# A nanobody against the FlgN helices

The starting design is a 112-residue nanobody lying across helices of FlgN from Pricia antarctica. All structures and binding effects here are computed estimates that experiments would have to confirm.

Target sequence: METLTQRPPVIREIDRNALVIRLERNQKDLLQLKSQLNSYRCEPKTHMLFEYIENLKNGMERLRISNLEIIGGLRQQRKAISDLIERAKLQLLKFNQLKEGVADYLARCMNH

Starting nanobody: EVQLVESGGGLVQAGGSLRLSCVASGIFIGNIRMAWYRQPPGNERDWVATIYRDRTNYADSVKGRFTVSRDNAKNTLYLQMNSLEPEDTATYYCWDGLFDIWGQGTLVTVSS

Structure prediction before any mutation:
Amino acid sequence: METLTQRPPVIREIDRNALVIRLERNQKDLLQLKSQLNSYRCEPKTHMLFEYIENLKNGMERLRISNLEIIGGLRQQRKAISDLIERAKLQLLKFNQLKEGVADYLARCMNH
Amino acid sequence: EVQLVESGGGLVQAGGSLRLSCVASGIFIGNIRMAWYRQPPGNERDWVATIYRDRTNYADSVKGRFTVSRDNAKNTLYLQMNSLEPEDTATYYCWDGLFDIWGQGTLVTVSS
């Protein structure tokens, strides 16, 4: 009766929904993170800090756009769903790295 | 714009040593996740080593022989490679975890 075990697993559906919820939370948090950088407490005072903040802002925009693509694909079950799941997991990691990058920039800006 | 530029590759006899460098611009590398990868001829790119804050991790094939480190003042990531074997022959790549940028690579050839 191995053919009966080939029904779409509930585990995959739950995993997908959990990832979508996490990605949507990160989309909202990106707005707050961007607001931290746009807060005029710490203007970059060196060329390197200026490039760093600009690269962080550009990275946030790229993440925002790619998150929307991945969320849309997961909801519509388009294309290689396993690829989208792996990309979603990478987006969660990239968001955490961006948060740390913003904290690092702010620390450097205040110490200058 | 973020750029990573690797150098220090070359031809070396088995048992020898090389130190690879990766100079970063547009990013501060001191507290972010950075890694070395390598691509042997005709094979896929393989993970070699990761540095994140004060933690380092290594692929089993290089443990005890390779050391990843960084110099924050020079914004440079290093890979010290000792006891080189012909199997270490590859193009070595620097990667940053904040912006997901790759360098163009530096070729290491280990002759028997």
């Amino acid at each position: 009766m191995e053919t009966l075990t080939q029904r779409p697993p509930v585990i995959r559906e739950i995993d997908r929904n959990a990832l979508v919820i996490r990605l949507e939370r990160n989309q909202k948090d990106l707005l707050q993170l961007k607001s931290q950088l746009n807060s005029y407490r710490c203007e970059p005072k060196t060329h390197m800090l200026f490039e760093y903040i600009e690269n962080l802002k550009n990275g946030m925009e790229r993440l925002r756009i790619s998150n929307l693509e991945i969320i849309g694909g997961l909801r519509q079950q388009r294309k290689a769903i396993s690829d989208l799941i792996e990309r979603a997991k990478l987006q969660l990691l990239k968001f955490n790295q961006l948060k740390e990058g913003v904290a690092d920039y702010l620390a450097r800006c205040m110490n200058h | 714009e973020v750029q990573l530029v690797e150098s220090g590759g070359g031809l070396v006899q088995a048992g020898g040593s090389l130190r690879l460098s990766c100079v970063a611009s547009g990013i501060f590398i001191g507290n972010i996740r950075m890694a070395w990868y390598r691509q042997p001829p005709g094979n896929e790119r393989d993970w070699v080593a990761t540095i994140y804050r004060d933690r380092t991790n290594y692929a089993d094939s290089v443990k005890g022989r390779f050391t990843v480190s960084r110099d924050n003042a020079k914004n440079t990531l290093y890979l010290q490679m000792n006891s080189l074997e012909p199997e270490d022959t590859a193009t070595y790549y620097c990667w940053d975890g904040l912006f997901d940028i790759w360098g163009q690579g530096t070729l290491v050839t280990v002759s028997s």

Numbering is sequential along each chain, not an antibody scheme, and residues are the nanobody's unless marked as the target's. CDR1 sets Phe28 against target Met48, Leu49, Tyr52 and Arg108, CDR2 meets target Glu100, and CDR3 rests Leu98 against target Tyr52, Leu56, Gln97, Leu98 and Gly101. Each round modifies the best design so far, called the reference.

## The three loops on the helices

Round 1 is p.Tyr52Arg + p.Gly97Asp + p.Leu98Lys. Tyr52 hydrogen-bonds to target Glu100, Gly97 grazes target Gln97, and Leu98 sits between helices. The variant comes out far behind in the prediction, with no reliable pose. Placing a charge in Leu98's largely nonpolar seat is one plausible cause.

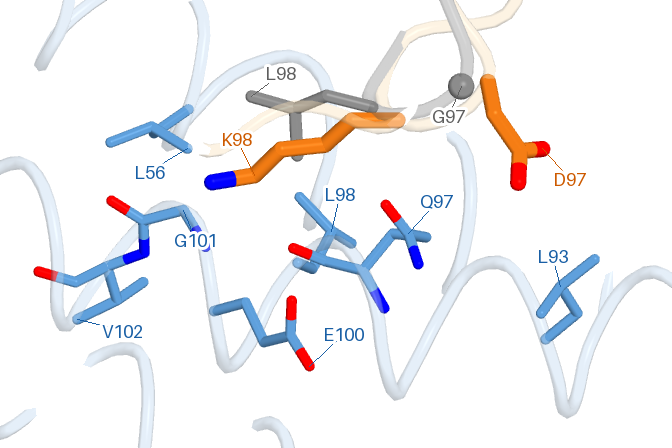
p.Leu98Lys and p.Gly97Asp on the reference pose near target Leu56, Gln97 and Leu98, with old side chains gray, new ones orange and target residues blue. Only one of the repeated predictions is pictured each time, with dashes for its possible hydrogen bonds; the text counts only contacts that most of the models share.

Round 2, p.Ile27Val + p.Gly30Arg + p.Phe99Pro, alters light contacts with target Met48 and Tyr52 (Ile27) and Arg108 (Gly30), plus Phe99's packing on target Asn55 and Leu56. It falls far behind, and its placement is uncertain. Proline may distort CDR3, while Arg30 could repel target Arg108.

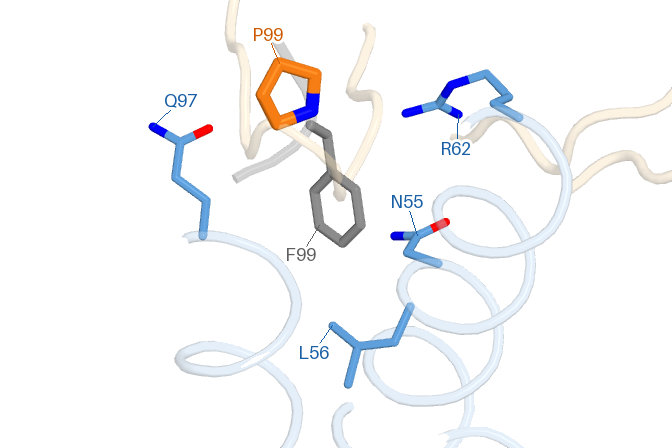
p.Phe99Pro near target Asn55, Leu56 and Arg62.

Round 3, p.Phe28Tyr + p.Arg53Lys + p.Gly97Ile + p.Leu98Glu, changes Phe28, Gly97 and Leu98 along with Arg53, which forms a salt bridge to target Glu100. The prediction puts it far behind, without a dependable pose. Burying a carboxylate at 98 is a likely suspect.

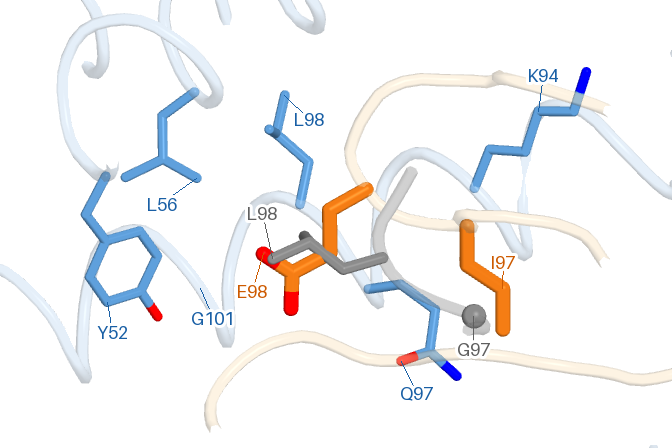
p.Leu98Glu and p.Gly97Ile near target Tyr52, Gln97 and Leu98.

Round 4, p.Phe28Pro + p.Tyr52Asp + p.Arg53Tyr + p.Phe99Trp, replaces the rings facing target Met48 and Asn55 and both partners of target Glu100. It lands far behind and finds no convincing position. Losing the ring at 28 and making CDR2 acidic could each contribute.

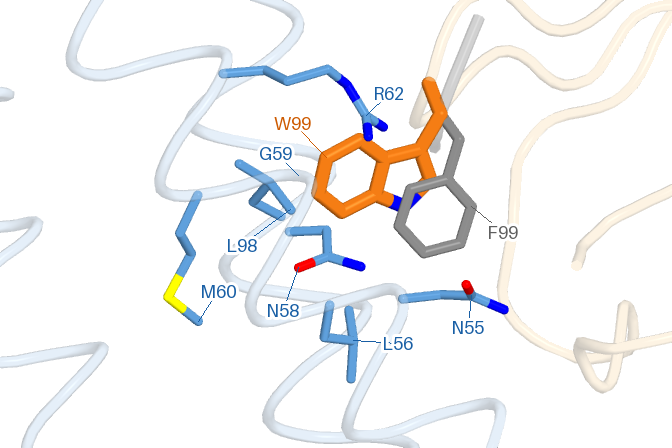
p.Phe99Trp on the reference pose near target Asn55, Leu56 and Arg62.

Round 5 is p.Arg53Asp alone, at the salt bridge to target Glu100. It comes out behind in the prediction. Asp53 makes no lasting contact, presumably because a short acid cannot pair with a glutamate and may repel it.

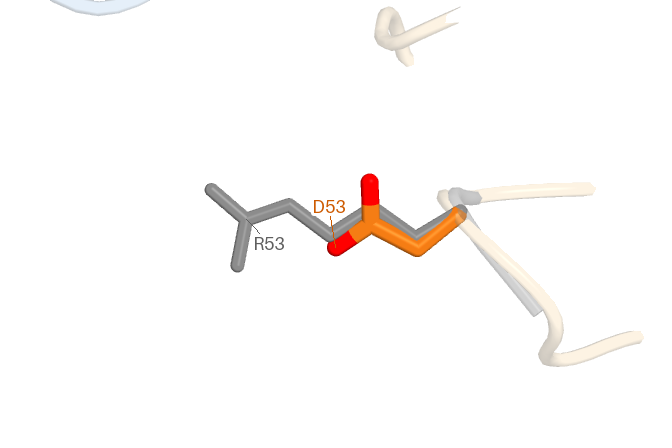
p.Arg53Asp with the old binder overlaid on the new pose and no target residue close enough to draw.

Round 6 is p.Gly30Arg + p.Leu98Ala + p.Phe99Leu + p.Asp100Gly. Gly30 skirts target Arg108, Leu98 and Phe99 share target Leu56, and Asp100 pairs with target Lys94. The variant trails by a wide margin, its pose unresolved. Shrinking these CDR3 side chains probably strips away too much packing.

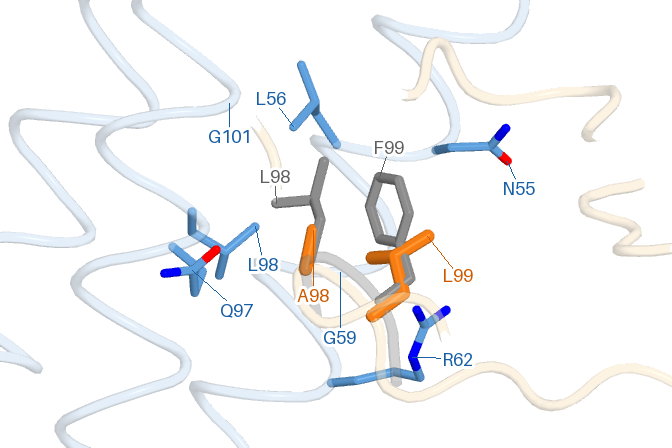
p.Leu98Ala and p.Phe99Leu on the reference pose near target Asn55, Leu56 and Leu98.

## Around target Met48 and Asn55

Round 7 is p.Gly26Asp + p.Phe28Ile + p.Asn31Tyr + p.Phe99Tyr. Gly26's backbone and Phe99's ring meet target Asn55, Phe28 lies on target Met48, and Asn31 hydrogen-bonds to target Asp104. This comes out far behind, with no trustworthy pose. Branched isoleucine may be a poor substitute for a flat ring.

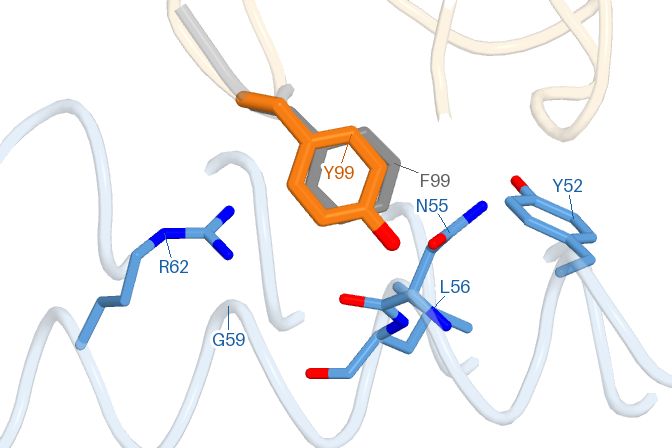
p.Phe99Tyr on the reference pose near target Asn55, Leu56 and Arg62.

Round 8, p.Gly26Tyr + p.Arg33Asn + p.Phe99His, changes those same neighbors of target Asn55, plus Arg33, which brushes target Gln97. The prediction places it behind. Tyr26 keeps the backbone bond and adds packing on target His47, Met48 and Glu51, but His99 only skims the surface. The pose shifts, and hydrogen bonds to target Glu100 and Asp104 disappear, losses that apparently outweigh the gains.

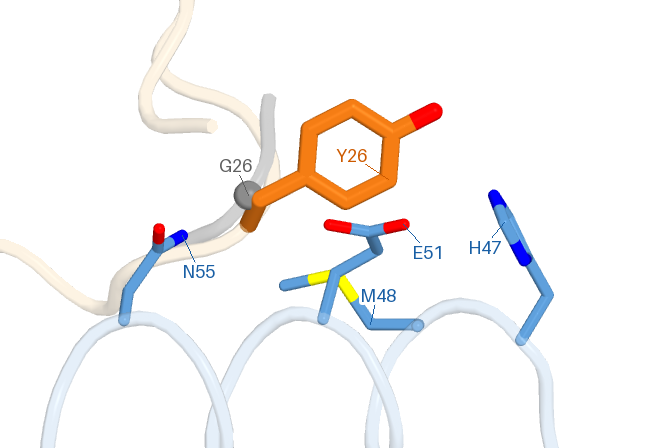
p.Gly26Tyr near target His47, Met48, Glu51 and Asn55.

Round 9, p.Phe28His + p.Leu98Ile + p.Asp100Tyr, alters both residues packed on target Tyr52 and the salt bridge to target Lys94. It ends up far behind, lacking a credible pose. A more polar ring, a differently branched chain or the lost charge could be responsible.

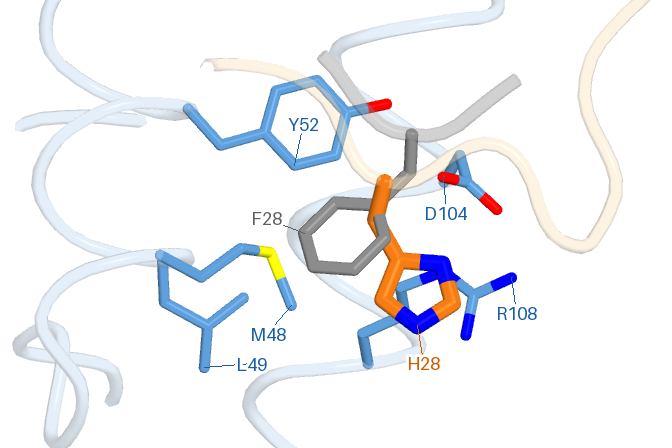
p.Phe28His near target Met48, Tyr52 and Arg108.

Round 10, p.Gly26Asp + p.Ile27Leu + p.Phe28Tyr + p.Tyr52Ile, rewrites the stretch along target Met48, Tyr52 and Asn55 and a partner of target Glu100. It comes out far behind and cannot be placed with confidence. Asp26 may sit badly near target Glu51, and Ile52 has no hydroxyl to offer.

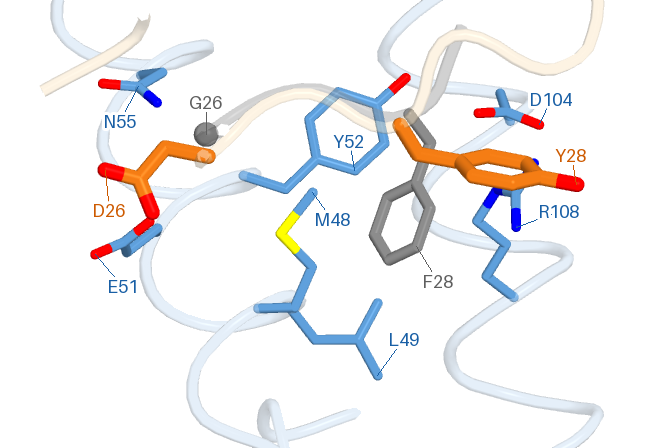
p.Phe28Tyr and p.Gly26Asp on the reference pose near target Met48, Glu51 and Tyr52.

## Along target Gln97 and Glu100

Round 11 is p.Arg33Gly + p.Arg53Lys + p.Asn57Thr + p.Gly97Glu. Arg33 and Gly97 graze target Gln97, Arg53 pairs with target Glu100, and Asn57 has no regular partner. The variant comes out ahead in the prediction and becomes the reference. Glu97 packs on target Leu90 and hydrogen-bonds to target Gln97, as does Gly33's backbone. Lys53 keeps the salt bridge, and Thr57 stays clear. Glu1, Asn31 and Tyr52 lose their hydrogen bonds to the target, but a closer fit around target Gln97 may more than compensate.

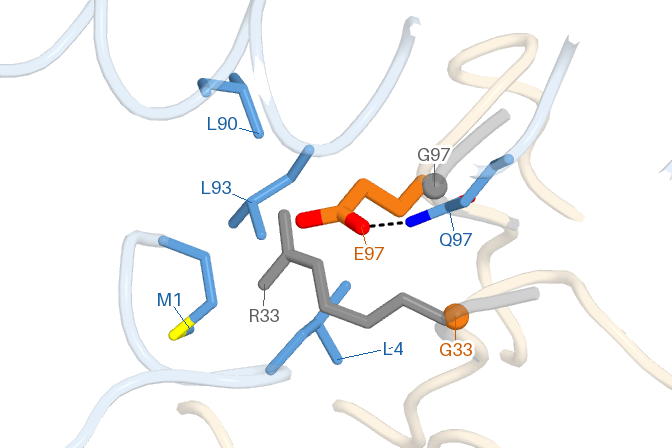
p.Gly97Glu and p.Arg33Gly near target Leu90, Leu93 and Gln97, with the old binder overlaid on the new pose.

Round 12 is p.Asn31Leu + p.Ile32Val + p.Tyr52Trp + p.Arg55Ser. Asn31 now packs on target Glu100 and Tyr52 on target Gln97, which Ile32 brushes, while Arg55 has no steady contact. It drops far behind, with no reliable pose. Leu31 or Trp52 may crowd the helix.

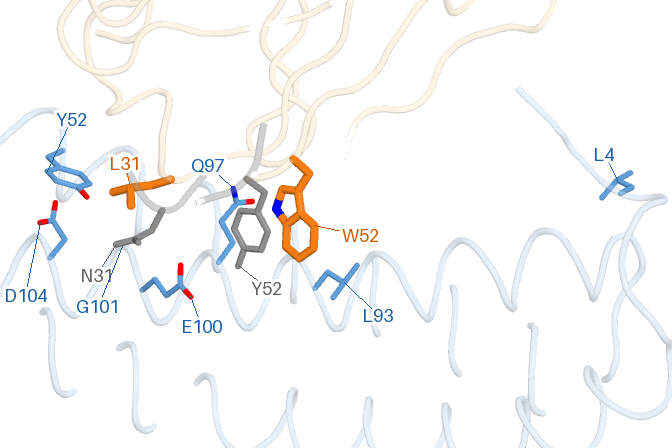
p.Asn31Leu and p.Tyr52Trp near target Gln97, Glu100 and Asp104.

Round 13, p.Gly26Ala + p.Asn31Lys + p.Arg55His + p.Glu97Arg, changes the unengaged Arg55 and contacts with target Asn55 (Gly26), Glu100 (Asn31), and Leu90 and Gln97 (Glu97). The prediction leaves it far behind, its placement doubtful. Arg97 could be too long, or repelled by target Lys94.

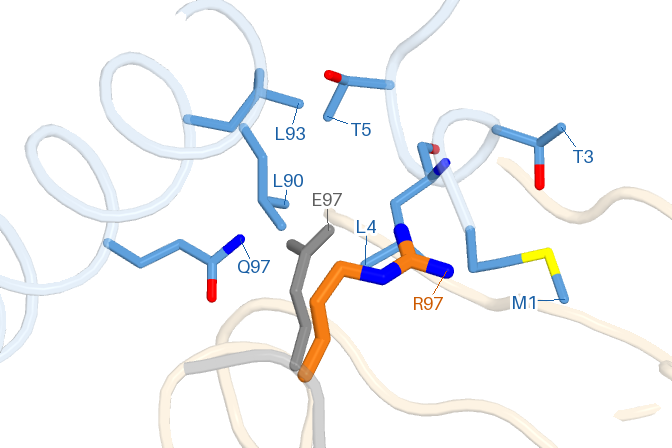
p.Glu97Arg on the reference pose near target Leu90, Leu93 and Gln97.

Round 14, p.Gly33Arg, restores the original residue where the backbone now bonds to target Gln97. It comes out ahead and takes over as the reference. The bond is unchanged, so contacts do not explain the gain, though replacing glycine may steady the loop.

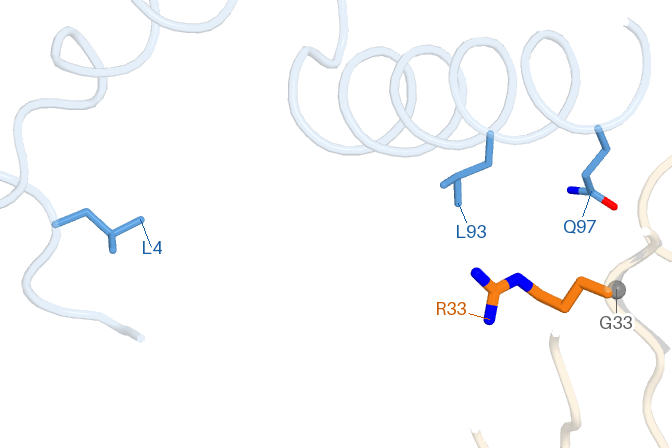
p.Gly33Arg near target Leu4, Leu93 and Gln97.

## From target Tyr52 across to Leu90

Round 15 is p.Phe28Leu + p.Arg33Ser + p.Glu97Arg. Phe28 packs on target Met48, Tyr52 and Arg108, while Arg33 and Glu97 bond to target Gln97. It comes out far behind, without a convincing pose. The missing ring and the charge reversal are both candidates.

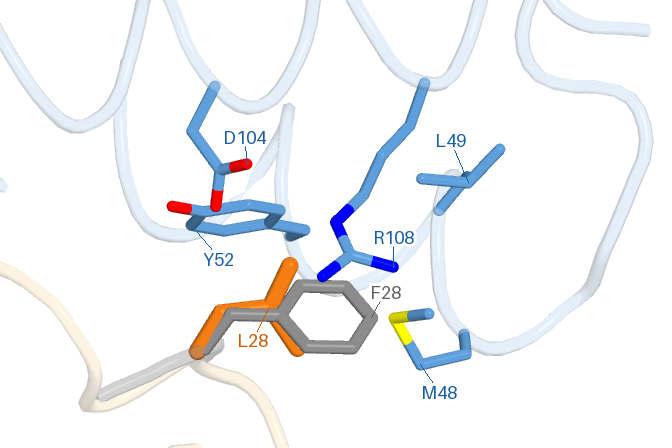
p.Phe28Leu near target Met48, Tyr52 and Arg108.

Round 16, p.Ile27Leu + p.Phe28Tyr + p.Arg33Leu, covers Ile27's glancing contact with target Tyr52, the neighboring ring and the backbone bond to target Gln97. It runs about level in the prediction, so the reference stays. Tyr28 keeps the ring's partners, Leu27 packs on target Tyr52, and Leu33 keeps the bond. Glu97 trades target Leu90 for a salt bridge with target Lys94. Tyr28 thus seems tolerable, and is unlikely to explain rounds 3 and 10 by itself.

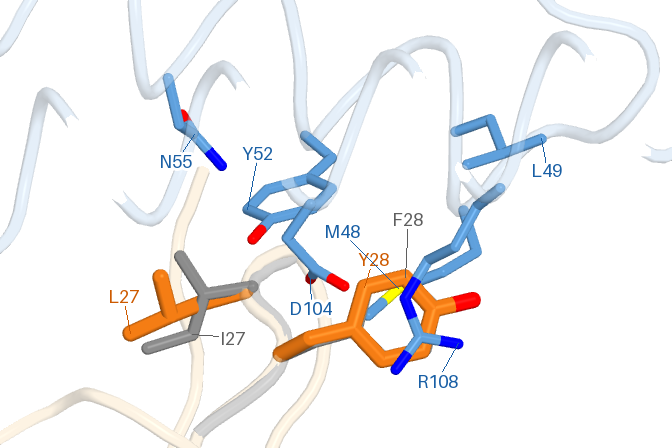
p.Phe28Tyr and p.Ile27Leu near target Met48, Tyr52 and Arg108.

Round 17 is p.Phe28Gln alone, at the ring lying against target Met48, Tyr52 and Arg108. The variant falls far behind, and no dependable pose remains. Flexible, polar glutamine probably cannot replace an aromatic face among these side chains.

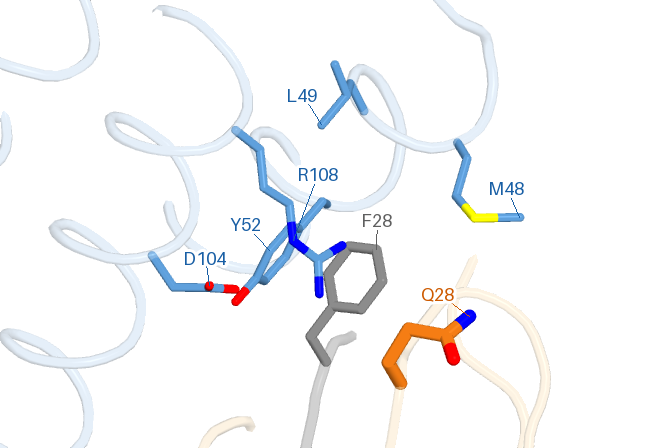
p.Phe28Gln near target Met48, Tyr52 and Arg108.

Round 18 is p.Asn31Pro + p.Ile32Leu + p.Glu97His. Asn31 rests on target Glu100, Ile32 grazes target Gln97, and Glu97 reaches target Leu90 and Gln97. It comes out ahead in the prediction and becomes the reference. Pro31 packs on target Glu100, Gly101 and Asp104, while Leu32 stays peripheral. His97 keeps glutamate's contacts and adds packing on target Lys94, and Ile27 settles against target Tyr52. Broader packing and a stiffer CDR1 may help, though no substitution is isolated.

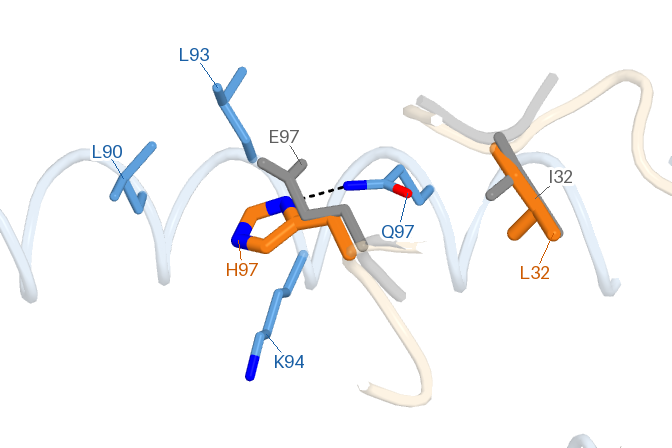
p.Glu97His and p.Ile32Leu near target Leu90, Lys94 and Gln97.

## The interface as a whole

The round 18 design is the best overall, far ahead of the start in the prediction and with a confidently modelled interface. It carries p.Asn31Pro + p.Ile32Leu + p.Arg53Lys + p.Asn57Thr + p.Gly97His.

Final nanobody: EVQLVESGGGLVQAGGSLRLSCVASGIFIGPLRMAWYRQPPGNERDWVATIYKDRTTYADSVKGRFTVSRDNAKNTLYLQMNSLEPEDTATYYCWDHLFDIWGQGTLVTVSS

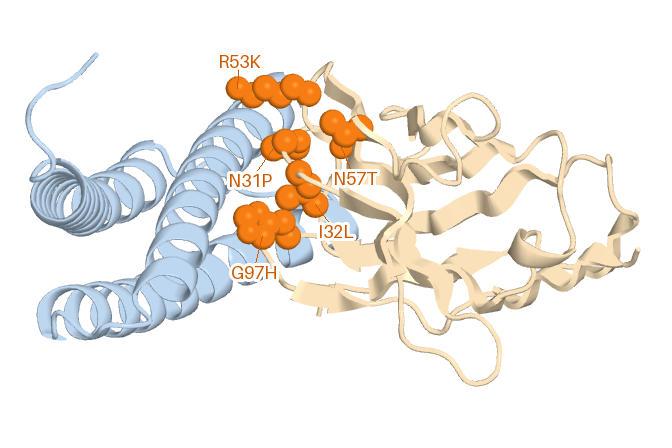
The final complex, with the target pale blue, the nanobody pale orange and side chains that differ from the start as orange spheres.

Single substitutions give the clearest guidance. The predictions favor phenylalanine at 28 against target Met48, Tyr52 and Arg108, with tyrosine tolerated in combination. They prefer a positive side chain at 53 opposite target Glu100, and arginine over glycine at 33.

Evidence from combined substitutions is less certain. It favors compact proline at 31, and histidine or glutamate at 97 to pack near target Leu90 and hydrogen-bond to target Gln97. It also supports keeping Tyr52 and Leu98 against target Gln97, and Phe99 and the Gly26 backbone against target Asn55. The changes to avoid, on these predictions, are glutamine at 28 and aspartate at 53, and more tentatively other nonaromatic residues at 28, arginine at 97 and any charge at 98.